# Side-chain swaps in an antibody Fv against a Pseudoalteromonas N-acetyltransferase

Target N-acetyltransferase: MNLLTSDRFKLRYLEAADASAKYLNWLNSGVSEFILNKPESNSGLVAYIEEQLADKDVYFYGIFTLDCDEHIGNIKFIIKGKSRDCVEMGILIGEKAWHGKGVAKEVIECFARHAKQQLGITKMQLGVDSANTAAVSAYYKIGFKVVDDGRNDGGLTMLWEF

Starting Fv, numbered sequentially along each chain: VH: EVQLVESGGGLVQPGGSLRLSCAASGFDFDDYDMHWVRQAPGKGLEWVASIKVYNGITYYADSVKGRFTISADTSKNTAYLQMNSLRAEDTAVYYCARTYRGTGYFGYDRDYWGQGTLVTVSS VL: DIQMTQSPSSLSASVGDRVTITCRASQSIYNRLAWYQQKPGKAPKLLIYSASRLDSGVPSRFSGSRSGTDFTLTISSLQPEDFATYYCQQKRSNPRTFGQGTKVEIK

In silico complex, binder last:
């Protein structure tokens, strides 16, 4: 699970060296408005990456282009529930040039195939602002459906059973 | 329905001990961090201790370090606060609260609070 | 630890007044700031999270804003049920510290 490949991208675990000025810039811009924990410095970001990867239930990937090895975003999964057959997903496409190009669908489906085969994971959930109708529509097209998980904080929880 | 029910409060003499419990139901306990917050009579809210349930990492206010211990038992869906060497200034209502452990990529993070349990430390 | 400096400690106001309460964080907390309302004998009730988002069922007369490390709770037209004590809490890092509180009293 430490390296996954799709048609255009590879997903690999982040490393300390990936704590770049580019990544910090994503965290200081509108693309990251909904991200809760935003390290302010390189050393803080290194510590954050290392903390996430030390957790065996967390899969914290960088999204890199296959052609130029360009770091364009991150995707994180956390194993949820006592059955360990569900992950919560969060995604950040930091590079605006890659918005609207099907990156999320491609990398989400890439992880789902490998996680099912190797980890027995068959469910993926996510949180999304109900006002973000474009993201909600995109998730519906993948196969996510709105569910009620009891959090009810003005956001939507969506679940995909694959 | 989500519930957090605190218990174990009461009257205790200075130097004594109490153990508070926070029984949780209606949610996946392992998916949350647990906290104790107190409020002395006529005073403001003071954070006391926190535990990350999934890995057991704990944090304490300086005023209670070395005297209080937070713990969690995932088999009982219960958080605890062991309070030792109690002082008059520890007199307060003690609340437990939960916060969601998520990916951090969606910003709605509603805390849920219990109703509190009173601890009175006096001779 | 991140210190939260809340002001004023108390204020007197009449129904219909505009009330402003501030919190300043000792270091950057981004938008990870909550506002709570507490009435005597009750647990704190969440009003605002992520600095400016109203919790479900909270009246629109409440609003929150951020400028750097300065955060403001505003009640645009005070109502009788709004006489209470208000607290800010930073949620960026443990320990999730509180401001000292602001008691809003009837004039």
């Amino acid at each position: 699970m430490n390296l996954l490949t799709s048609d255009r991208f590879k997903l690999r675990y982040l490393e300390a060296a990936d704590a770049s000025a580019k990544y910090l810039n994503w965290l200081n811009s509108g693309v990251s408005e909904f991200i809760l924990n935003k390290p302010e410095s390189n050393s803080g970001l290194v510590a954050y990456i290392e903390e996430q990867l030390a957790d065996k239930d967390v899969y914290f990937y960088g999204i890199f282009t296959l052609d130029c090895d360009e770091h364009i975003g991150n995707i994180k999964f956390i194993i949820k529930g006592k059955s360990r057959d569900c992950v919560e997903m969060g995604i950040l496409i930091g590079e605006k040039a890659w918005h609207g190009k099907g990156v999320a669908k491609e990398v989400i489906e890439c992880f789902a195939r490998h996680a099912k085969q190797q980890l027995g994971i068959t469910k993926m959930q996510l949180g999304v602002d109900s006002a973000n109708t474009a993201a909600v529509s995109a998730y519906y097209k993948i196969g996510f459906k709105v569910v009620d998980d009891g959090r009810n904080d003005g956001g939507l929880t969506m679940l995909w059973e694959f | 329905e989500v519930q957090l029910v605190e218990s174990g409060g009461g009257l205790v003499q200075p130097g004594g001990s109490l153990r508070l419990s926070c029984a949780a139901s209606g949610f996946d306990f392992d998916d949350y961090d647990m906290h104790w917050v107190r409020q002395a009579p006529g005073k403001g809210l003071e954070w006391v201790a926190s535990i990350k349930v999934y890995n057991g990492i704990t944090y304490y206010a300086d005023s209670v370090k070395g005297r209080f211990t937070i713990s969690a038992d995932t088999s009982k869906n219960t958080a605890y606060l062991q309070m030792n060497s109690l002082r008059a200034e520890d007199t307060a209502v003690y609340y437990c609260a939960r916060t969601y452990r998520g990916t951090g990529y969606f910003g709605y993070d509603r805390d849920y609070w219990g109703q509190g349990t009173l601890v009175t430390v006096s001779s | 630890d991140i210190q939260m400096t809340q002001s004023p400690s108390s204020l007197s106001a009449s129904v219909g007044d505009r009330v402003t309460i501030t919190c300043r964080a000792s270091q950057s907390i981004y938008n990870r700031l909550a506002w709570y309302q507490q009435k005597p004998g009750k647990a704190p009730k969440l009003l605002i999270y992520s600095a400016s988002r109203l919790d479900s069922g909270v009246p629109s007369r409440f609003s929150g804003s951020r400028s750097g490390t300065d955060f403001t709770l505003t009640i645009s037209s005070l109502q009788p049920e709004d006489f209470a004590t208000y607290y800010c809490q930073q949620k960026r890092s443990n320990p999730r510290t509180f401001g000292q509180g602001t008691k809003v009293e009837i004039k």

All structures and binding effects here are computational predictions that await experimental confirmation.

## Design 1

In terms of predicted binding, VH D31->Q + VH K52->R was an improvement over the starting template. In CDR-H1, VH Q31 gave up the salt bridge to target K80 but stayed against that residue, with a backbone hydrogen bond to it and another hydrogen bond to Q125. In CDR-H2, VH R52 lost the salt bridge to target E51 and found no stable partner. The glutamine's neutral amide therefore seemed the likelier source of the gain. Both swaps were carried forward.

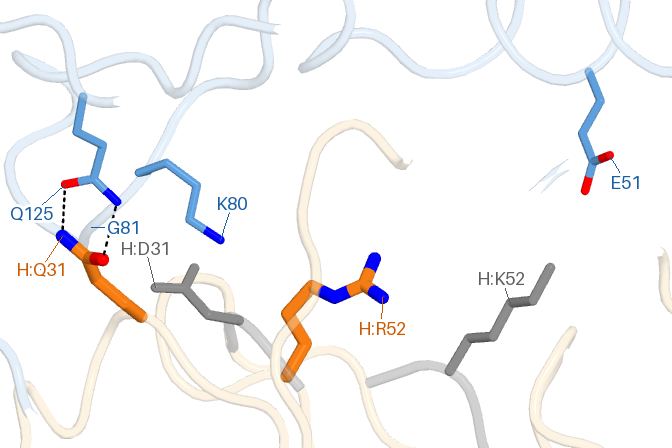
VH D31->Q + VH K52->R with target E51, K80, G81 and Q125 (old side chains gray, new ones orange, target residues blue). Each close-up shows one of several predicted models, with close polar atoms joined by dashes; a bond that most other predictions lack is treated as absent in the text.

## Design 2

If tested, VH Q31->D + VL R32->Q would be expected to come out far behind the template. The restored aspartate hydrogen-bonded to the backbone of target G81, but lost the glutamine's bonds to K80 and Q125 without recovering a salt bridge. In CDR-L1, VL Q32 only grazed target L36, against which the arginine had rested. Either loss could have contributed.

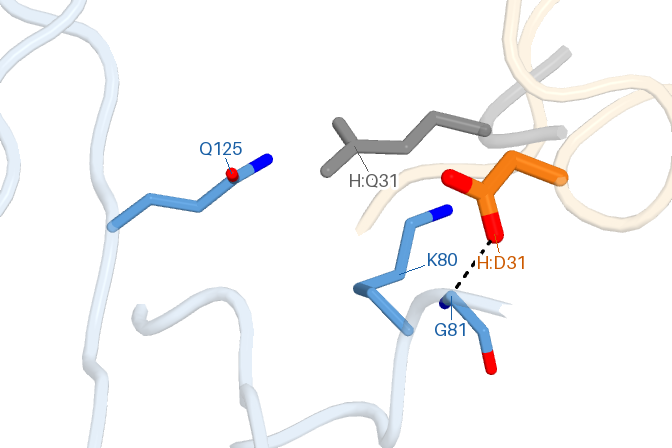
VH Q31->D with target K80, G81 and Q125.

## Design 3

For the binder carrying VH Q31->D + VH T103->V, modelled association was disfavored relative to the template. VH D31 again forfeited the hydrogen bonds to target K80 and Q125. In CDR-H3, valine replaced the threonine hydroxyl with a methyl group and lost both the backbone hydrogen bond to target K76 and the contact with G90. The binder also shifted, and the backbone pairing of VH G104 with target L36 disappeared.

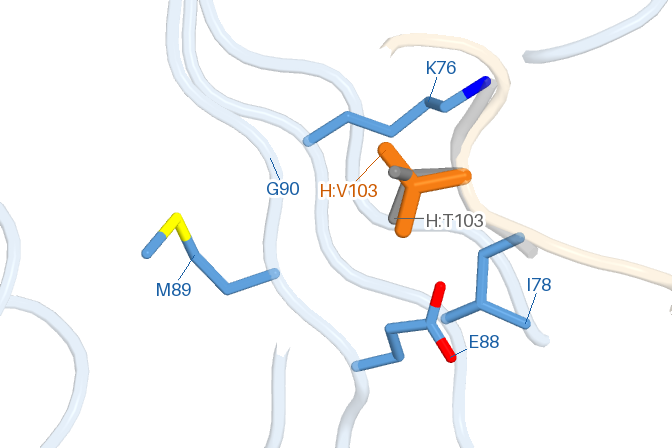
VH T103->V with target K76, I78, E88, M89 and G90.

## Design 4

VH I57->K + VH R101->F was a predicted improvement over the template. VH 57, in CDR-H2, made no lasting target contact before or after. In CDR-H3, VH F101 surrendered the salt bridge to target D55, kept the backbone hydrogen bond to K80, and laid its ring against I78 and K80. An isoleucine and a lysine's aliphatic stem plausibly suited an aromatic neighbor better than a cation, although the swaps were not separated. Both entered the template.

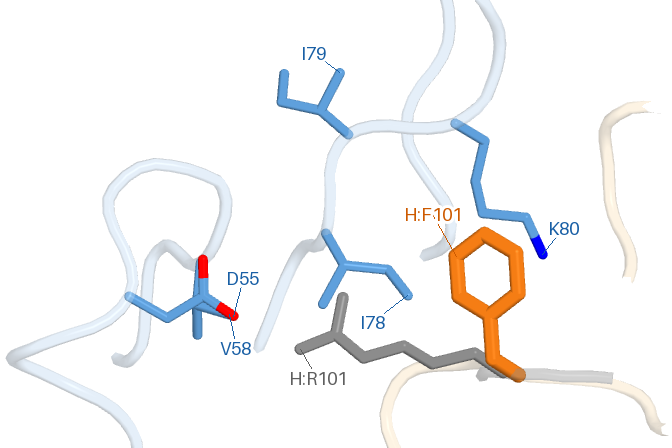
VH R101->F with target D55, V58, I78, I79 and K80.

## Design 5

In a test, VH G102->Y + VH Y108->K would be expected to trail the template. Both CDR-H3 positions gained contacts: VH Y102 reached target L36 and hydrogen-bonded to R151 and D153, while VH K108 added a salt bridge to D129 and a hydrogen bond to the D153 backbone. However, VH Y100 lost its hydrogen bond to target E88, and VH Q31 its packing against K80. The new interactions may have come at the expense of better-placed ones.

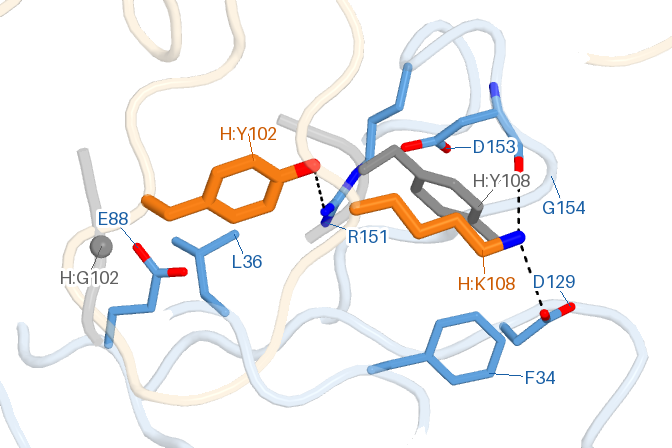
VH G102->Y + VH Y108->K with target F34, L36, E88, D129, R151 and D153.

## Design 6

With VH Y54->Q + VH G56->D, predicted association was favored over the template. The CDR-H2 tyrosine had hydrogen-bonded to target D57 and touched G81. VH Q54 instead bonded to the backbone of target I79 and G81 and lay along K80, G81 and K82. VH D56 formed a salt bridge with target K82 where glycine had made no steady contact, and VH D30 and VH T74 also closed in on that lysine. An amide and a carboxylate appeared to complement this basic loop and its available backbone. Both swaps were kept.

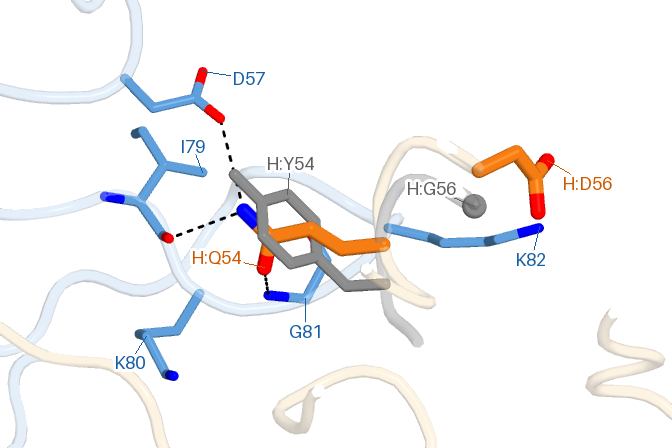
VH Y54->Q + VH G56->D with target D57, I79, K80, G81 and K82.

## Design 7

In computed binding, VH G102->P + VL R53->S was a step backward from the template. VH P102 gained a contact with target L36, but the short serine in CDR-L2 no longer reached F34. VH T103 and VH Y105 also lost contact with target F77 and K76, respectively, so proline's constrained backbone may have disturbed CDR-H3.

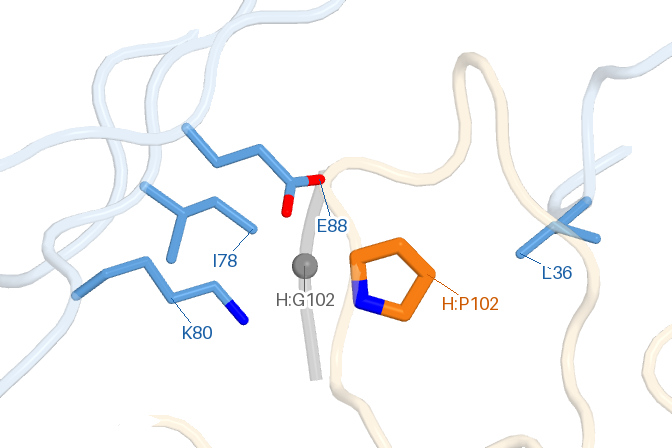
VH G102->P with target L36, I78, K80 and E88.

## Design 8

If assayed, VH F106->M + VL Y30->K would be predicted to fall behind the template. At the tip of CDR-H3, methionine preserved the contacts with target F34, G127, V128 and D129, losing only G155. The CDR-L1 change was larger: tyrosine had covered target N37, K38, P39 and Y48, whereas lysine touched only N37. Losing the broad ring, and placing a positive charge near target K38, were plausible costs.

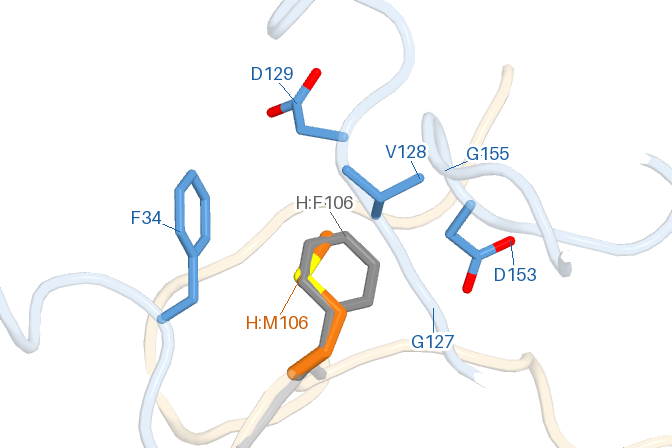
VH F106->M with target F34, G127, V128, D129, D153 and G155.

## Design 9

For the binder carrying VH G102->I + VH Y105->L, computed association was strongly disfavored relative to the template. VH Y105 had nestled among target I35, F60, K76, G90, I91 and L92, of which leucine retained only G90. VH I102 merely brushed target I78 and offered little in return. The largely hydrophobic site probably needed the tyrosine's reach and flat surface, though bulk at VH 102 may have added to the penalty.

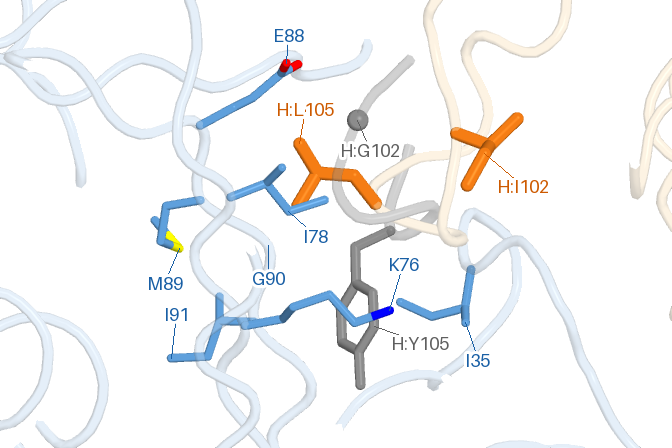
VH G102->I + VH Y105->L with target I35, K76, I78, E88, M89, G90 and I91.

## Design 10

VH Y32->E + VH F101->T was a step backward from the template in predicted binding. In CDR-H1, glutamate lost the tyrosine's glancing contact with target D149, G150 and R151. VH T101 kept the backbone hydrogen bond to target K80 but no longer packed against I78 or K80. This was consistent with the ring contributing something beyond the removal of the original arginine's charge.

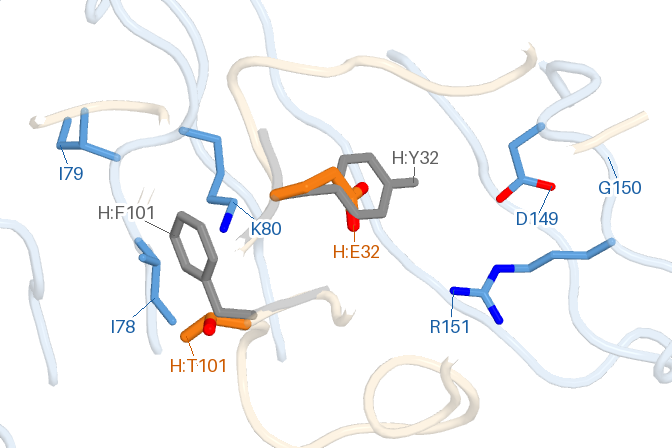
VH Y32->E + VH F101->T with target I78, I79, K80, D149, G150 and R151.

## Design 11

If tested, VH F106->Y + VL R32->Q would be expected to come out about level with the template. VH Y106 kept the phenylalanine's contacts and added target R151, while VL Q32 this time remained against L36. Both sites appeared tolerant, which suggested that VL R32->Q alone did not account for the large drop in design 2. The template was retained.

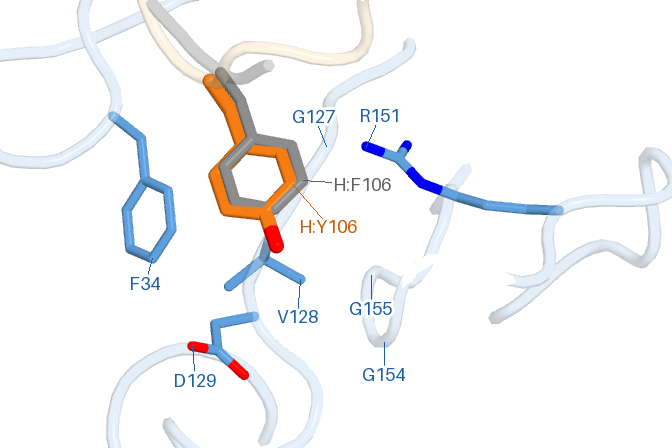
VH F106->Y with target F34, G127, V128, D129, R151, G154 and G155.

## Design 12

With VH Q54->Y + VH Y100->R, predicted association was disfavored relative to the template. VH Y54 touched only target G81, abandoning the hydrogen bonds to the I79 and G81 backbone. In CDR-H3, VH R100 made a salt bridge with target E88, but lost the tyrosine's packing against K80, E88 and R151 and brought a like charge near K80. That basic neighbor may have offset the ion pair.

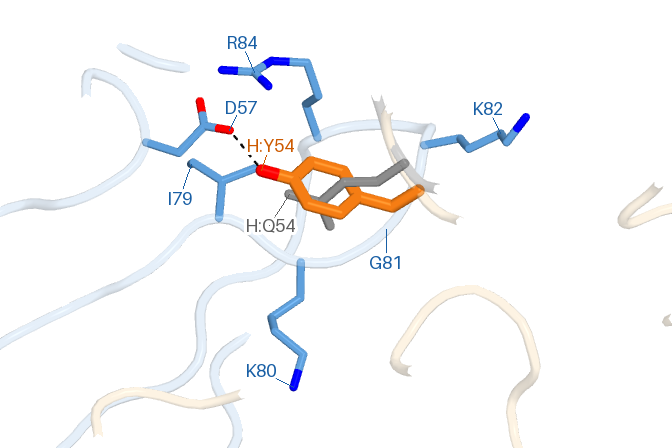
VH Q54->Y with target D57, I79, K80, G81, K82 and R84.

## Design 13

In terms of modelled binding, VH Q54->Y + VH T103->V lost ground to the template. VH Y54 again lacked the glutamine's hydrogen bonds, and VH D30 and VH T74 disengaged from target K82. VH V103 kept its backbone hydrogen bonds and most of its packing, but lost target F77 and, having no hydroxyl, the side-chain bond to E88. Both swaps removed polar contacts, and their shares of the loss remained unresolved.

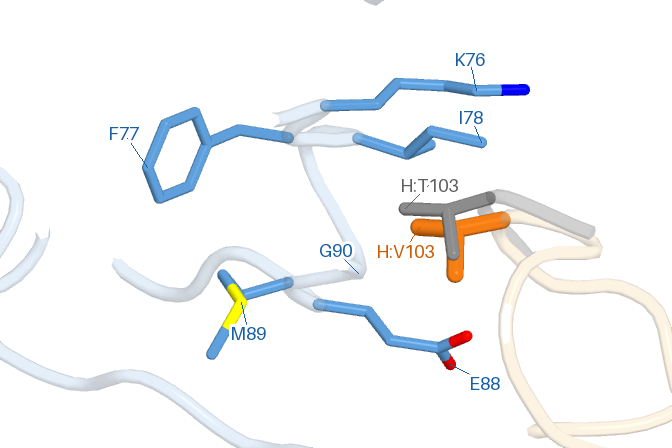
VH T103->V with target K76, F77, I78, E88, M89 and G90.

## Design 14

In an experiment, VH F106->L + VL Y49->P would be expected to roughly match the template. Leucine held on to target F34, G127 and V128 while losing D129 and G155. Framework position VL 49 had no stable target contact in either form. A ring thus seemed dispensable at VH 106, pointing to VL Y30->K as the likelier liability in design 8. Neither swap was adopted.

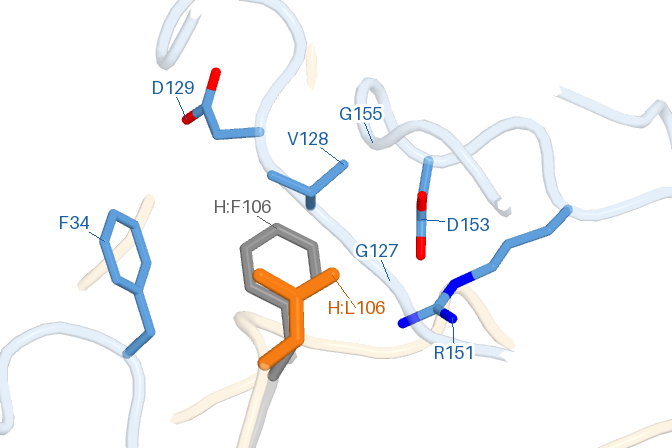
VH F106->L with target F34, G127, V128, D129, R151, D153 and G155.

## Final design

Design 6 was the best overall, with a confidently modelled interface and far better predicted binding than the start. It carried VH D31->Q + VH K52->R + VH Y54->Q + VH G56->D + VH I57->K + VH R101->F.

Final sequence: VH: EVQLVESGGGLVQPGGSLRLSCAASGFDFDQYDMHWVRQAPGKGLEWVASIRVQNDKTYYADSVKGRFTISADTSKNTAYLQMNSLRAEDTAVYYCARTYFGTGYFGYDRDYWGQGTLVTVSS VL: DIQMTQSPSSLSASVGDRVTITCRASQSIYNRLAWYQQKPGKAPKLLIYSASRLDSGVPSRFSGSRSGTDFTLTISSLQPEDFATYYCQQKRSNPRTFGQGTKVEIK

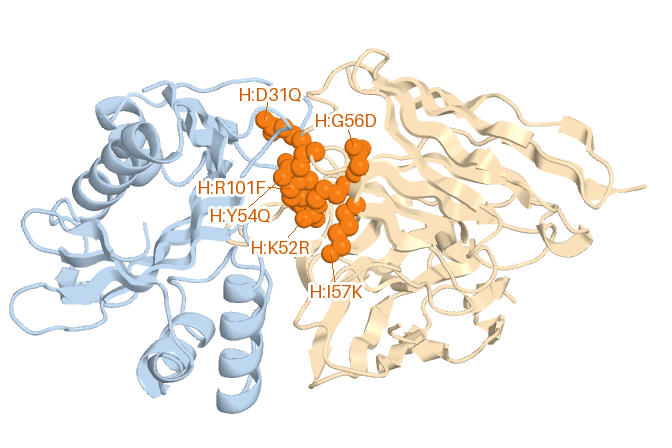
The final complex, with the target pale blue, the binder pale orange and side chains that differ from the start as orange spheres.

## What the predictions favored

Because swaps came in pairs, preferences at single positions remained inferences. The predictions favored an interface centered on CDR-H3: a large aromatic at VH 105 against target I35, F60 and L92, threonine at VH 103 and tyrosine at VH 100 hydrogen-bonding to E88, and phenylalanine at VH 101 over I78 and K80. Around target I79 to K82, they favored glutamines at VH 31 and VH 54 for hydrogen bonding and aspartate at VH 56 to pair with K82. Tyrosine at VL 30 was preferred for covering target N37 to P39 and Y48, whereas VH 106 accepted phenylalanine, tyrosine or leucine.

The models argued against replacing VH G102, shrinking the rings at VH 101 or VH 105, and placing arginine beside target K80. An added salt bridge did not ensure better predicted binding when established packing and hydrogen bonds were lost with it.